A binder at this site has to satisfy two kinds of chemistry at once. The target offers a strand whose backbone needs hydrogen-bond partners, and beside it a helical surface that mixes greasy side chains with charged ones. The target is a YCII-related domain-containing protein from an unclassified Candidatus Bathyarchaeota archaeon, and the binder is a 71-residue minibinder. All structures and binding effects here are computed, and none has been measured.

Target sequence: MGFTHYLIFGDAKKALTMEESKKAWAEYSKALVKNNLKLMGPWGPFGEKEGVAFMLEGTIKNFESYINSEAWQKCPIINTRTISLWKMPFS

Starting binder: LSFDFADAEAVFHFSRADGTSYMVGIVGPFAYVKFRGRWHRYRFLPSQVLDENGRPDIDKVRAFVERKLAQ

The binder's first strand pairs with target residues T80 to S84. Each variant is compared with the parent, meaning the best design up to that point.

The first variant changes V to I at position 11 and F to Y at position 14, both in the pairing strand. Binder V11 touches target F3 and S84, while F14 lies against target R81. The pair appears severely detrimental to predicted binding. No reliable complex emerges, so the contacts cannot say which enlargement is responsible.

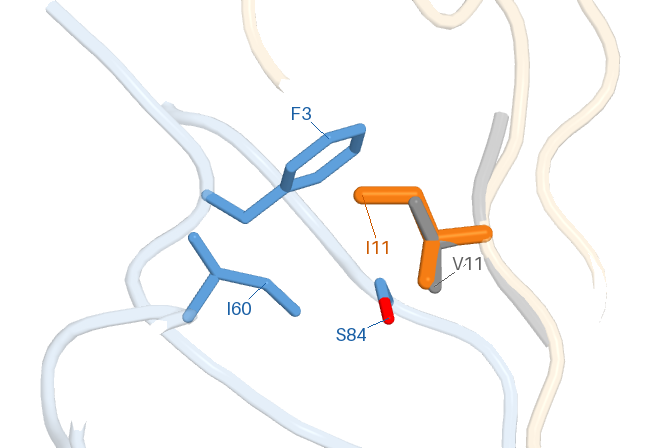
V to I at position 11, overlaid on the parent's pose near target F3, I60 and S84, with the old side chain gray, the new one orange and target residues blue. In every panel, a dashed line is a polar contact in that particular model; the text goes by what most predictions agree on, which may be fewer bonds.

Next come S to D at position 15 and M to I at position 23. Binder S15 hydrogen-bonds to target T80 and touches W72; M23, on the second strand, meets target F63, E64 and I67. When these enter the parent, predicted binding declines steeply. The binder's placement becomes uncertain. A charge beside W72 or a shorter reach toward the helix could be at fault.

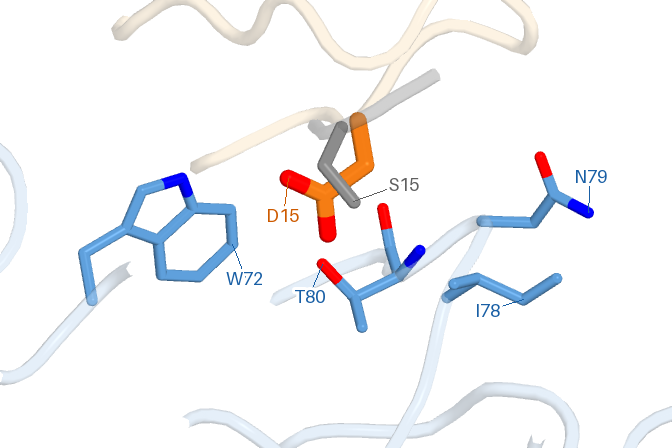
S to D at position 15, overlaid on the parent's pose near target W72 and T80.

Now take D to E at position 7 and R to N at position 62. The binder's loop residue D7 has no lasting contact, and helix residue R62 grazes target T80 and R81. This variant's engagement with the target likely intensifies, and it becomes the parent. E7 stays clear, N62 brushes R81, and binder D59 gains a salt bridge to R81. Removing a positive charge near that arginine plausibly helps.

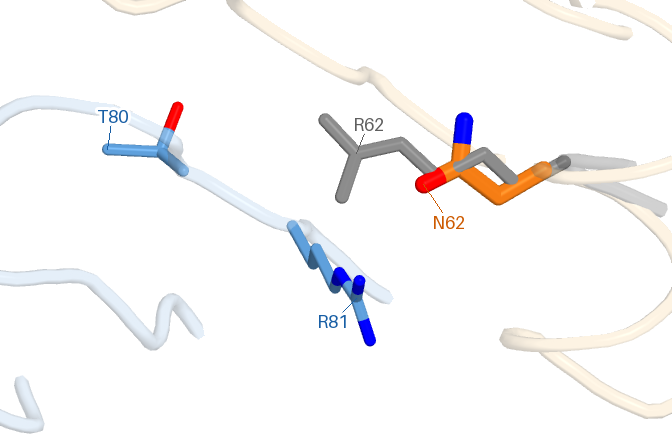
R to N at position 62, with target T80 and R81.

The next changes are A to E at position 8 and F to L at position 12. Binder A8 skims target F3, and F12 rests on target I83. If both go ahead, the parent is predicted to remain by far the better binder. The complex cannot be modelled reliably. Losing aromatic cover over I83 is one possible cause.

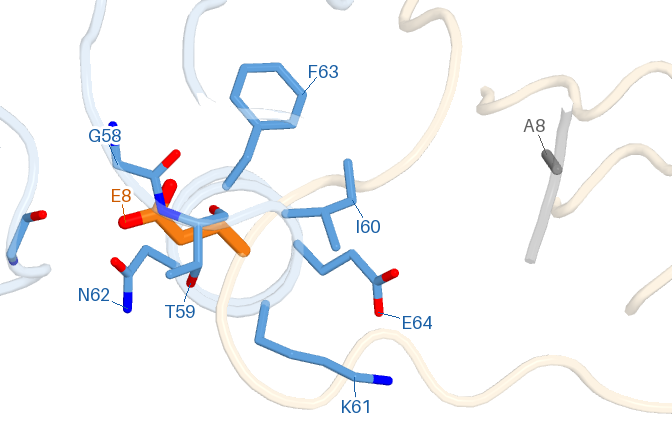
A to E at position 8, overlaid on the parent's pose near target I60, K61 and E64.

Consider V to S at position 11 with H to M at position 13. Binder V11 pairs with target S84; H13 pairs with T82 and nestles among F63, I67 and W72. The prediction is much worse binding. The pose shifts, with S11 pairing with target T82 and M13 with N79 and T80, near W72, C75 and I78. The original side chains may help set the strand's register.

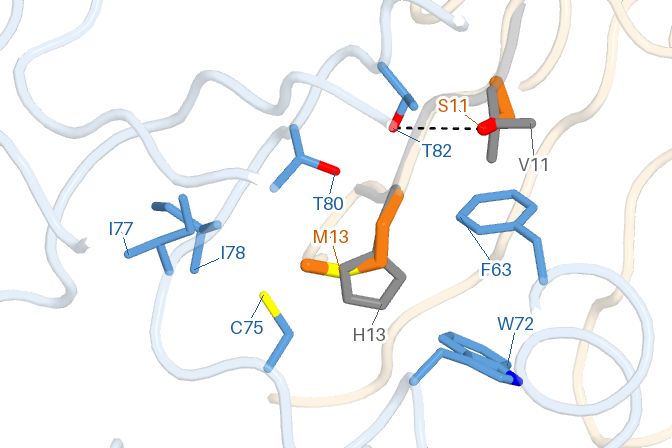
H to M at position 13 and V to S at position 11, with the old binder overlaid on the new pose near target W72, I78, T80 and T82.

Another variant changes F to W at position 5 and V to K at position 27. The binder's loop residue F5 leans on target E64, while V27 has no consistent contact. The pair appears beneficial to predicted binding and is carried forward. W5 covers target I60 and hydrogen-bonds to E64, which suits an indole's broad face and NH group. K27 stays off the target, but binder M23 now reaches I60 and K34 forms a salt bridge with E64.

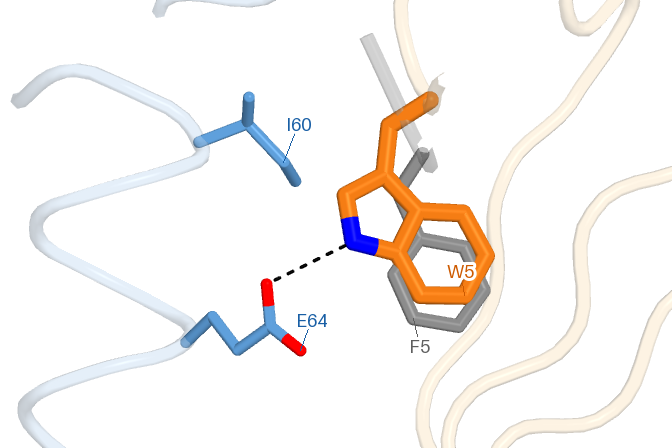
F to W at position 5, with target I60 and E64.

Next are A to Y at position 8 and G to I at position 19. Binder A8 lightly touches target F3, and G19 makes a backbone hydrogen bond to target W72. With these introduced, predicted binding drops sharply. Y8 only brushes F3 and W86, and I19 loses the hydrogen bond. A beta-branched residue may not tolerate the backbone shape needed there.

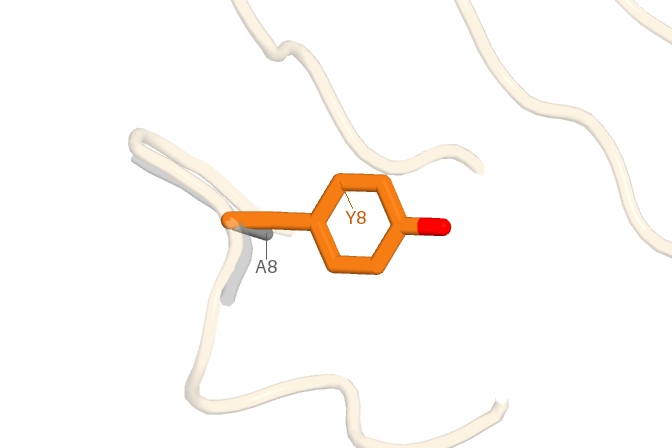
A to Y at position 8, with no target residue near enough to draw.

Then come A to L at position 17 and K to E at position 34. The backbone of binder A17 bonds to target N79, and K34, on the third strand, pairs with target E64. Engagement likely fades a great deal. L17 touches N79 without that bond, though binder S15 gains one to N79. E34 puts acid beside acid, making repulsion the likeliest cost.

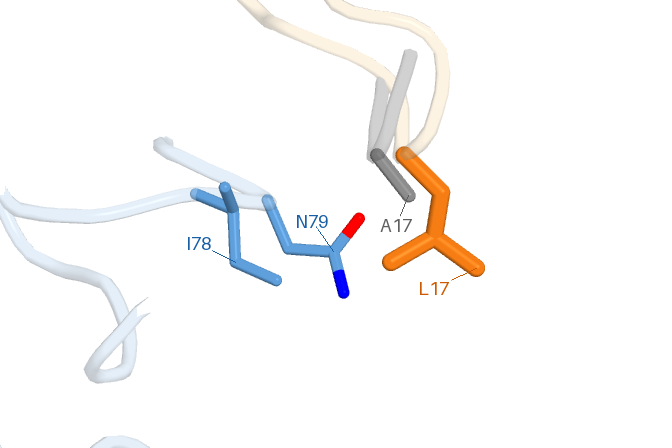
A to L at position 17, with target I78 and N79.

Take H to L at position 13 with F to Y at position 14. Binder H13 sits among target F63, I67, W72 and T82, and F14 covers R81. With both made, the parent is expected to bind far better than the variant. No dependable pose results. Leucine may be a poor substitute for a flat, polar ring, although the tyrosine could contribute.

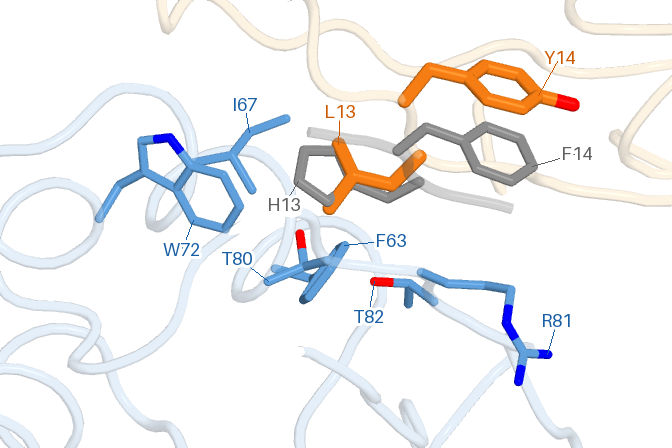
H to L at position 13 and F to Y at position 14, with target F63, I67, W72 and R81.

The following variant has V to Q at position 11 and N to L at position 62. Binder V11 pairs with target S84, and N62 grazes R81. It is predicted to bind much worse. Q11 touches F3 and I60 but loses the backbone bonds to S84, while L62 still only grazes R81. Binder W5 and A6 gain helix contacts, but W5 and G19 lose their hydrogen bonds and H13 leaves T82. Disturbed strand pairing probably outweighs the added packing.

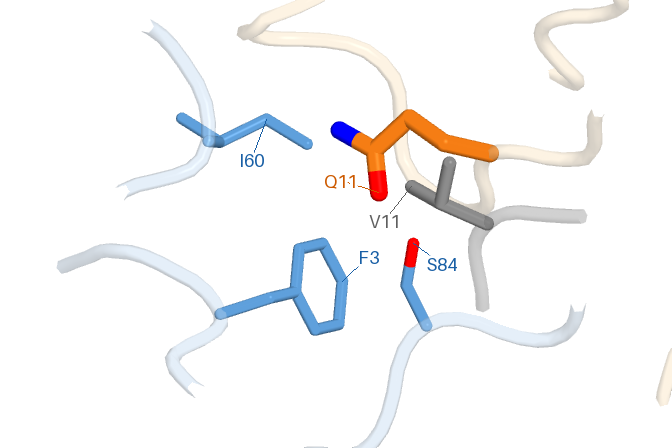
V to Q at position 11, with target F3, I60 and S84.

Now try V to A at position 11 with F to Y at position 14, where the parent meets target F3 and S84, and R81, respectively. This appears strongly detrimental to predicted binding. A11 keeps F3 and the backbone pairing but loses its packing against S84 and some hydrogen bonding to it, while Y14 stays on R81. Alanine may underfill the site.

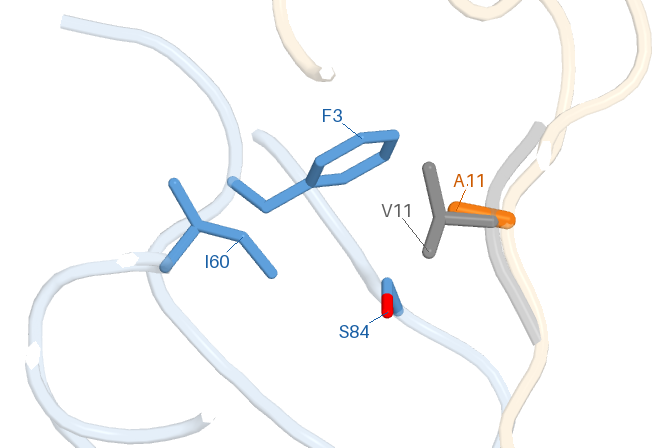
V to A at position 11, with target F3, I60 and S84.

Next are A to K at position 10 and A to I at position 17. Binder A10, in the pairing strand, skims target F3, and A17 bonds to N79. When both are introduced, predicted binding declines. K10 brushes F3, I83 and S84, while I17 keeps the bond and adds contact with N79. These contacts do not explain the loss.

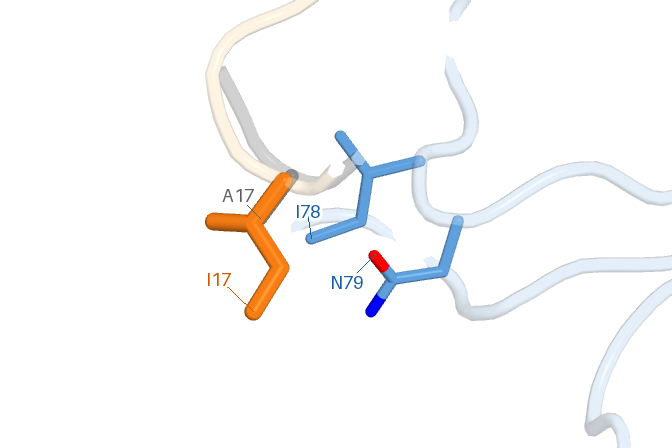
A to I at position 17, with target I78 and N79.

Another pairing is V to I at position 11, beside target F3 and S84, with F to M at position 14, over target R81. Engagement likely fades sharply. The binder has no trustworthy placement. Both variants with I11 behave this way, which suggests crowding, although both also replace F14.

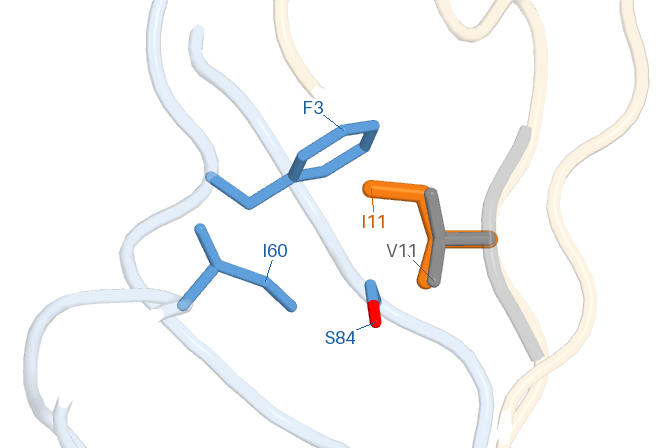
V to I at position 11, overlaid on the parent's pose near target F3, I60 and S84.

Then come A to E at position 6 and N to Q at position 62. The binder's loop residue A6 has no stable contact, and N62 just reaches target R81. If these go ahead, the parent is predicted to be outperformed, so this variant replaces it. E6 lies against target I60, and Q62 settles against R81. Extra reach, with polar tips that tolerate water, plausibly helps at these edges.

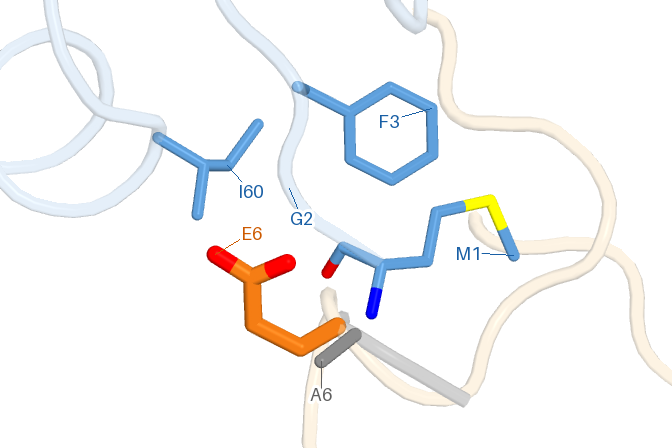
A to E at position 6, with target M1, F3 and I60.

Consider E to H at position 6 with F to Y at position 14. Binder E6 touches target I60, and F14 touches R81. The variant is predicted to bind worse. Both contacts persist, leaving the cause unclear. Still, Y14 evidently can fit the pose, even though every variant carrying it loses ground.

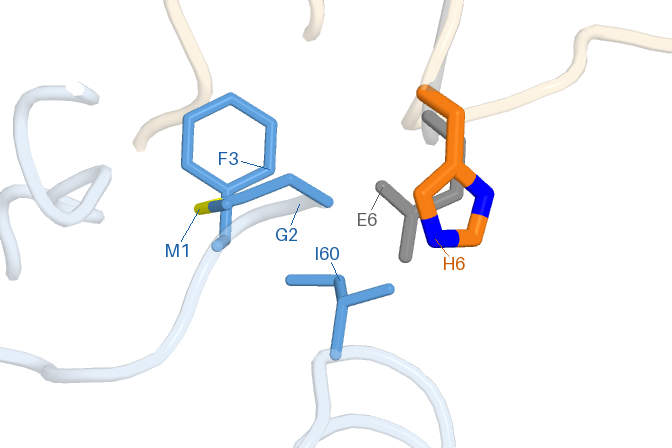
E to H at position 6, with target M1, F3 and I60.

Next are S to G at position 15 and A to P at position 17. Binder S15 bonds to target T80 and touches W72, while A17 bonds to N79. The pair appears inconsequential for predicted binding, and the parent stays. G15 keeps only the backbone pairing, and P17 brushes N79 without a bond. Binder S21 now meets W72, perhaps compensating.

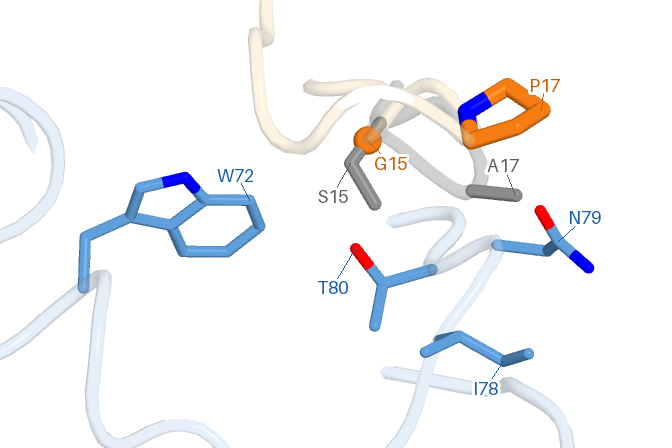
S to G at position 15 and A to P at position 17, with target W72, N79 and T80.

Now take W to F at position 5 and S to T at position 15. Binder W5 engages target I60 and E64, and S15 engages T80 and W72. With both introduced, predicted binding falls steeply. F5 loses I60 and the hydrogen bond to E64, and T15 loses serine's extra bond to the T80 backbone. Binder S21 gains contact with W72 and Q62 a bond to R81, but A17 and G19 lose their bonds and M23 leaves I60. The smaller ring and the branched threonine may both contribute.

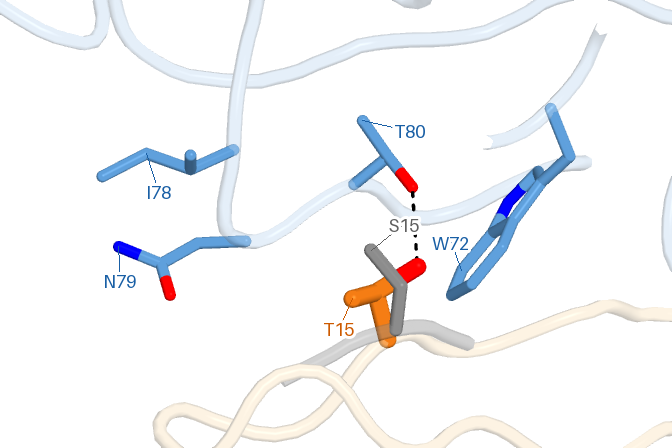
S to T at position 15, with target W72, N79 and T80.

Then come H to L at position 13, in the pocket of target F63, I67 and W72, and A to I at position 17, beside target N79. Engagement likely fades drastically. No reliable complex forms in the model. I17 kept the pose in an earlier variant, whereas L13 has lost it both times, so the leucine is the stronger suspect.

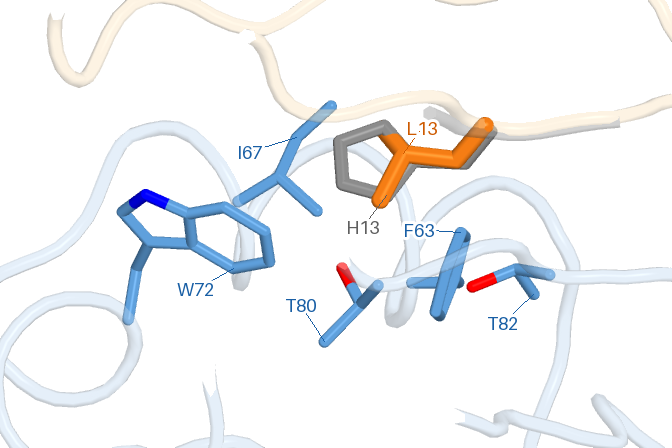
H to L at position 13, with target F63, I67, W72 and T82.

Consider E to A at position 6 with G to K at position 19. Binder E6 touches target I60, and G19 bonds to W72. If both go ahead, the parent is expected to be roughly matched, and it is retained. A6 gives up I60 and merely brushes target M1. K19 keeps the backbone bond, lies along W72 and bonds to the backbone of W72 and C75. The gain and loss may cancel.

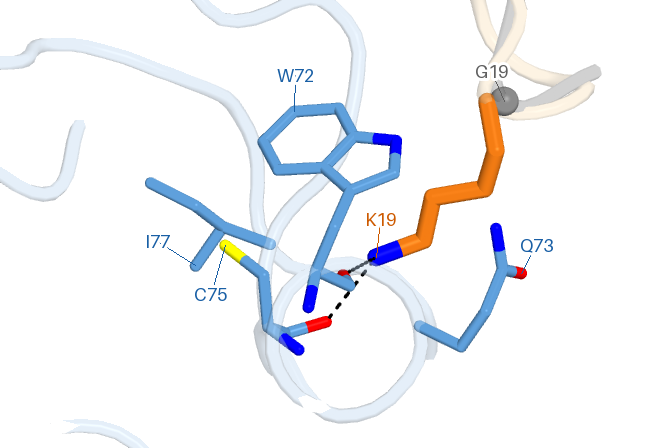
G to K at position 19, with target W72 and C75.

The best design overall is the variant that introduced E6 and Q62, which also carries W5, E7 and K27. It has a confidently modelled interface and is predicted to bind far better than the start.

Final binder: LSFDWEEAEAVFHFSRADGTSYMVGIKGPFAYVKFRGRWHRYRFLPSQVLDENGRPDIDKVQAFVERKLAQ

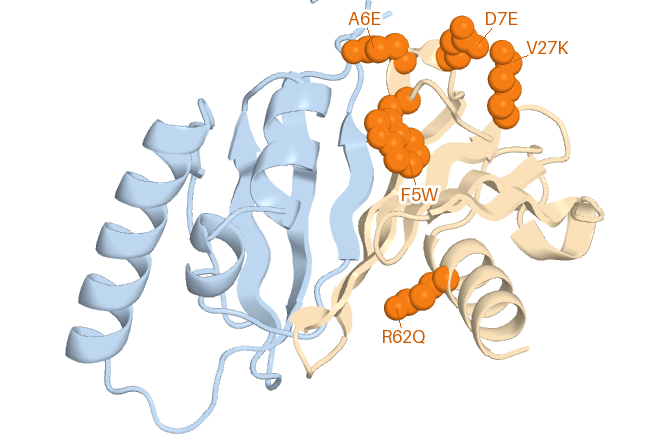
The final complex, with the target pale blue, the binder pale orange and side chains that differ from the start as orange spheres.

Since the changes all come in pairs, individual preferences remain inferences. The predictions favor keeping the binder's pairing strand in register: compact V11 at target F3, I60 and S84, aromatic F12 on I83, H13 among F63, I67 and W72, F14 on R81, and a small residue at 15 opposite T80. Position 19 should preserve its backbone bond to W72, as glycine and lysine do.

Around that strand, they favor tryptophan at binder position 5 and methionine at 23 over target I60 and E64, possibly helped by glutamate at 6. Target E64 suits a positive partner at binder position 34, and target R81 suits acidic D59 with a neutral amide at 62. They disfavor like charges facing either residue, substitutions at binder positions 11 to 14, bulky aliphatic residues at 17, beta-branching at 15 or 19, and extra packing bought at the cost of strand pairing.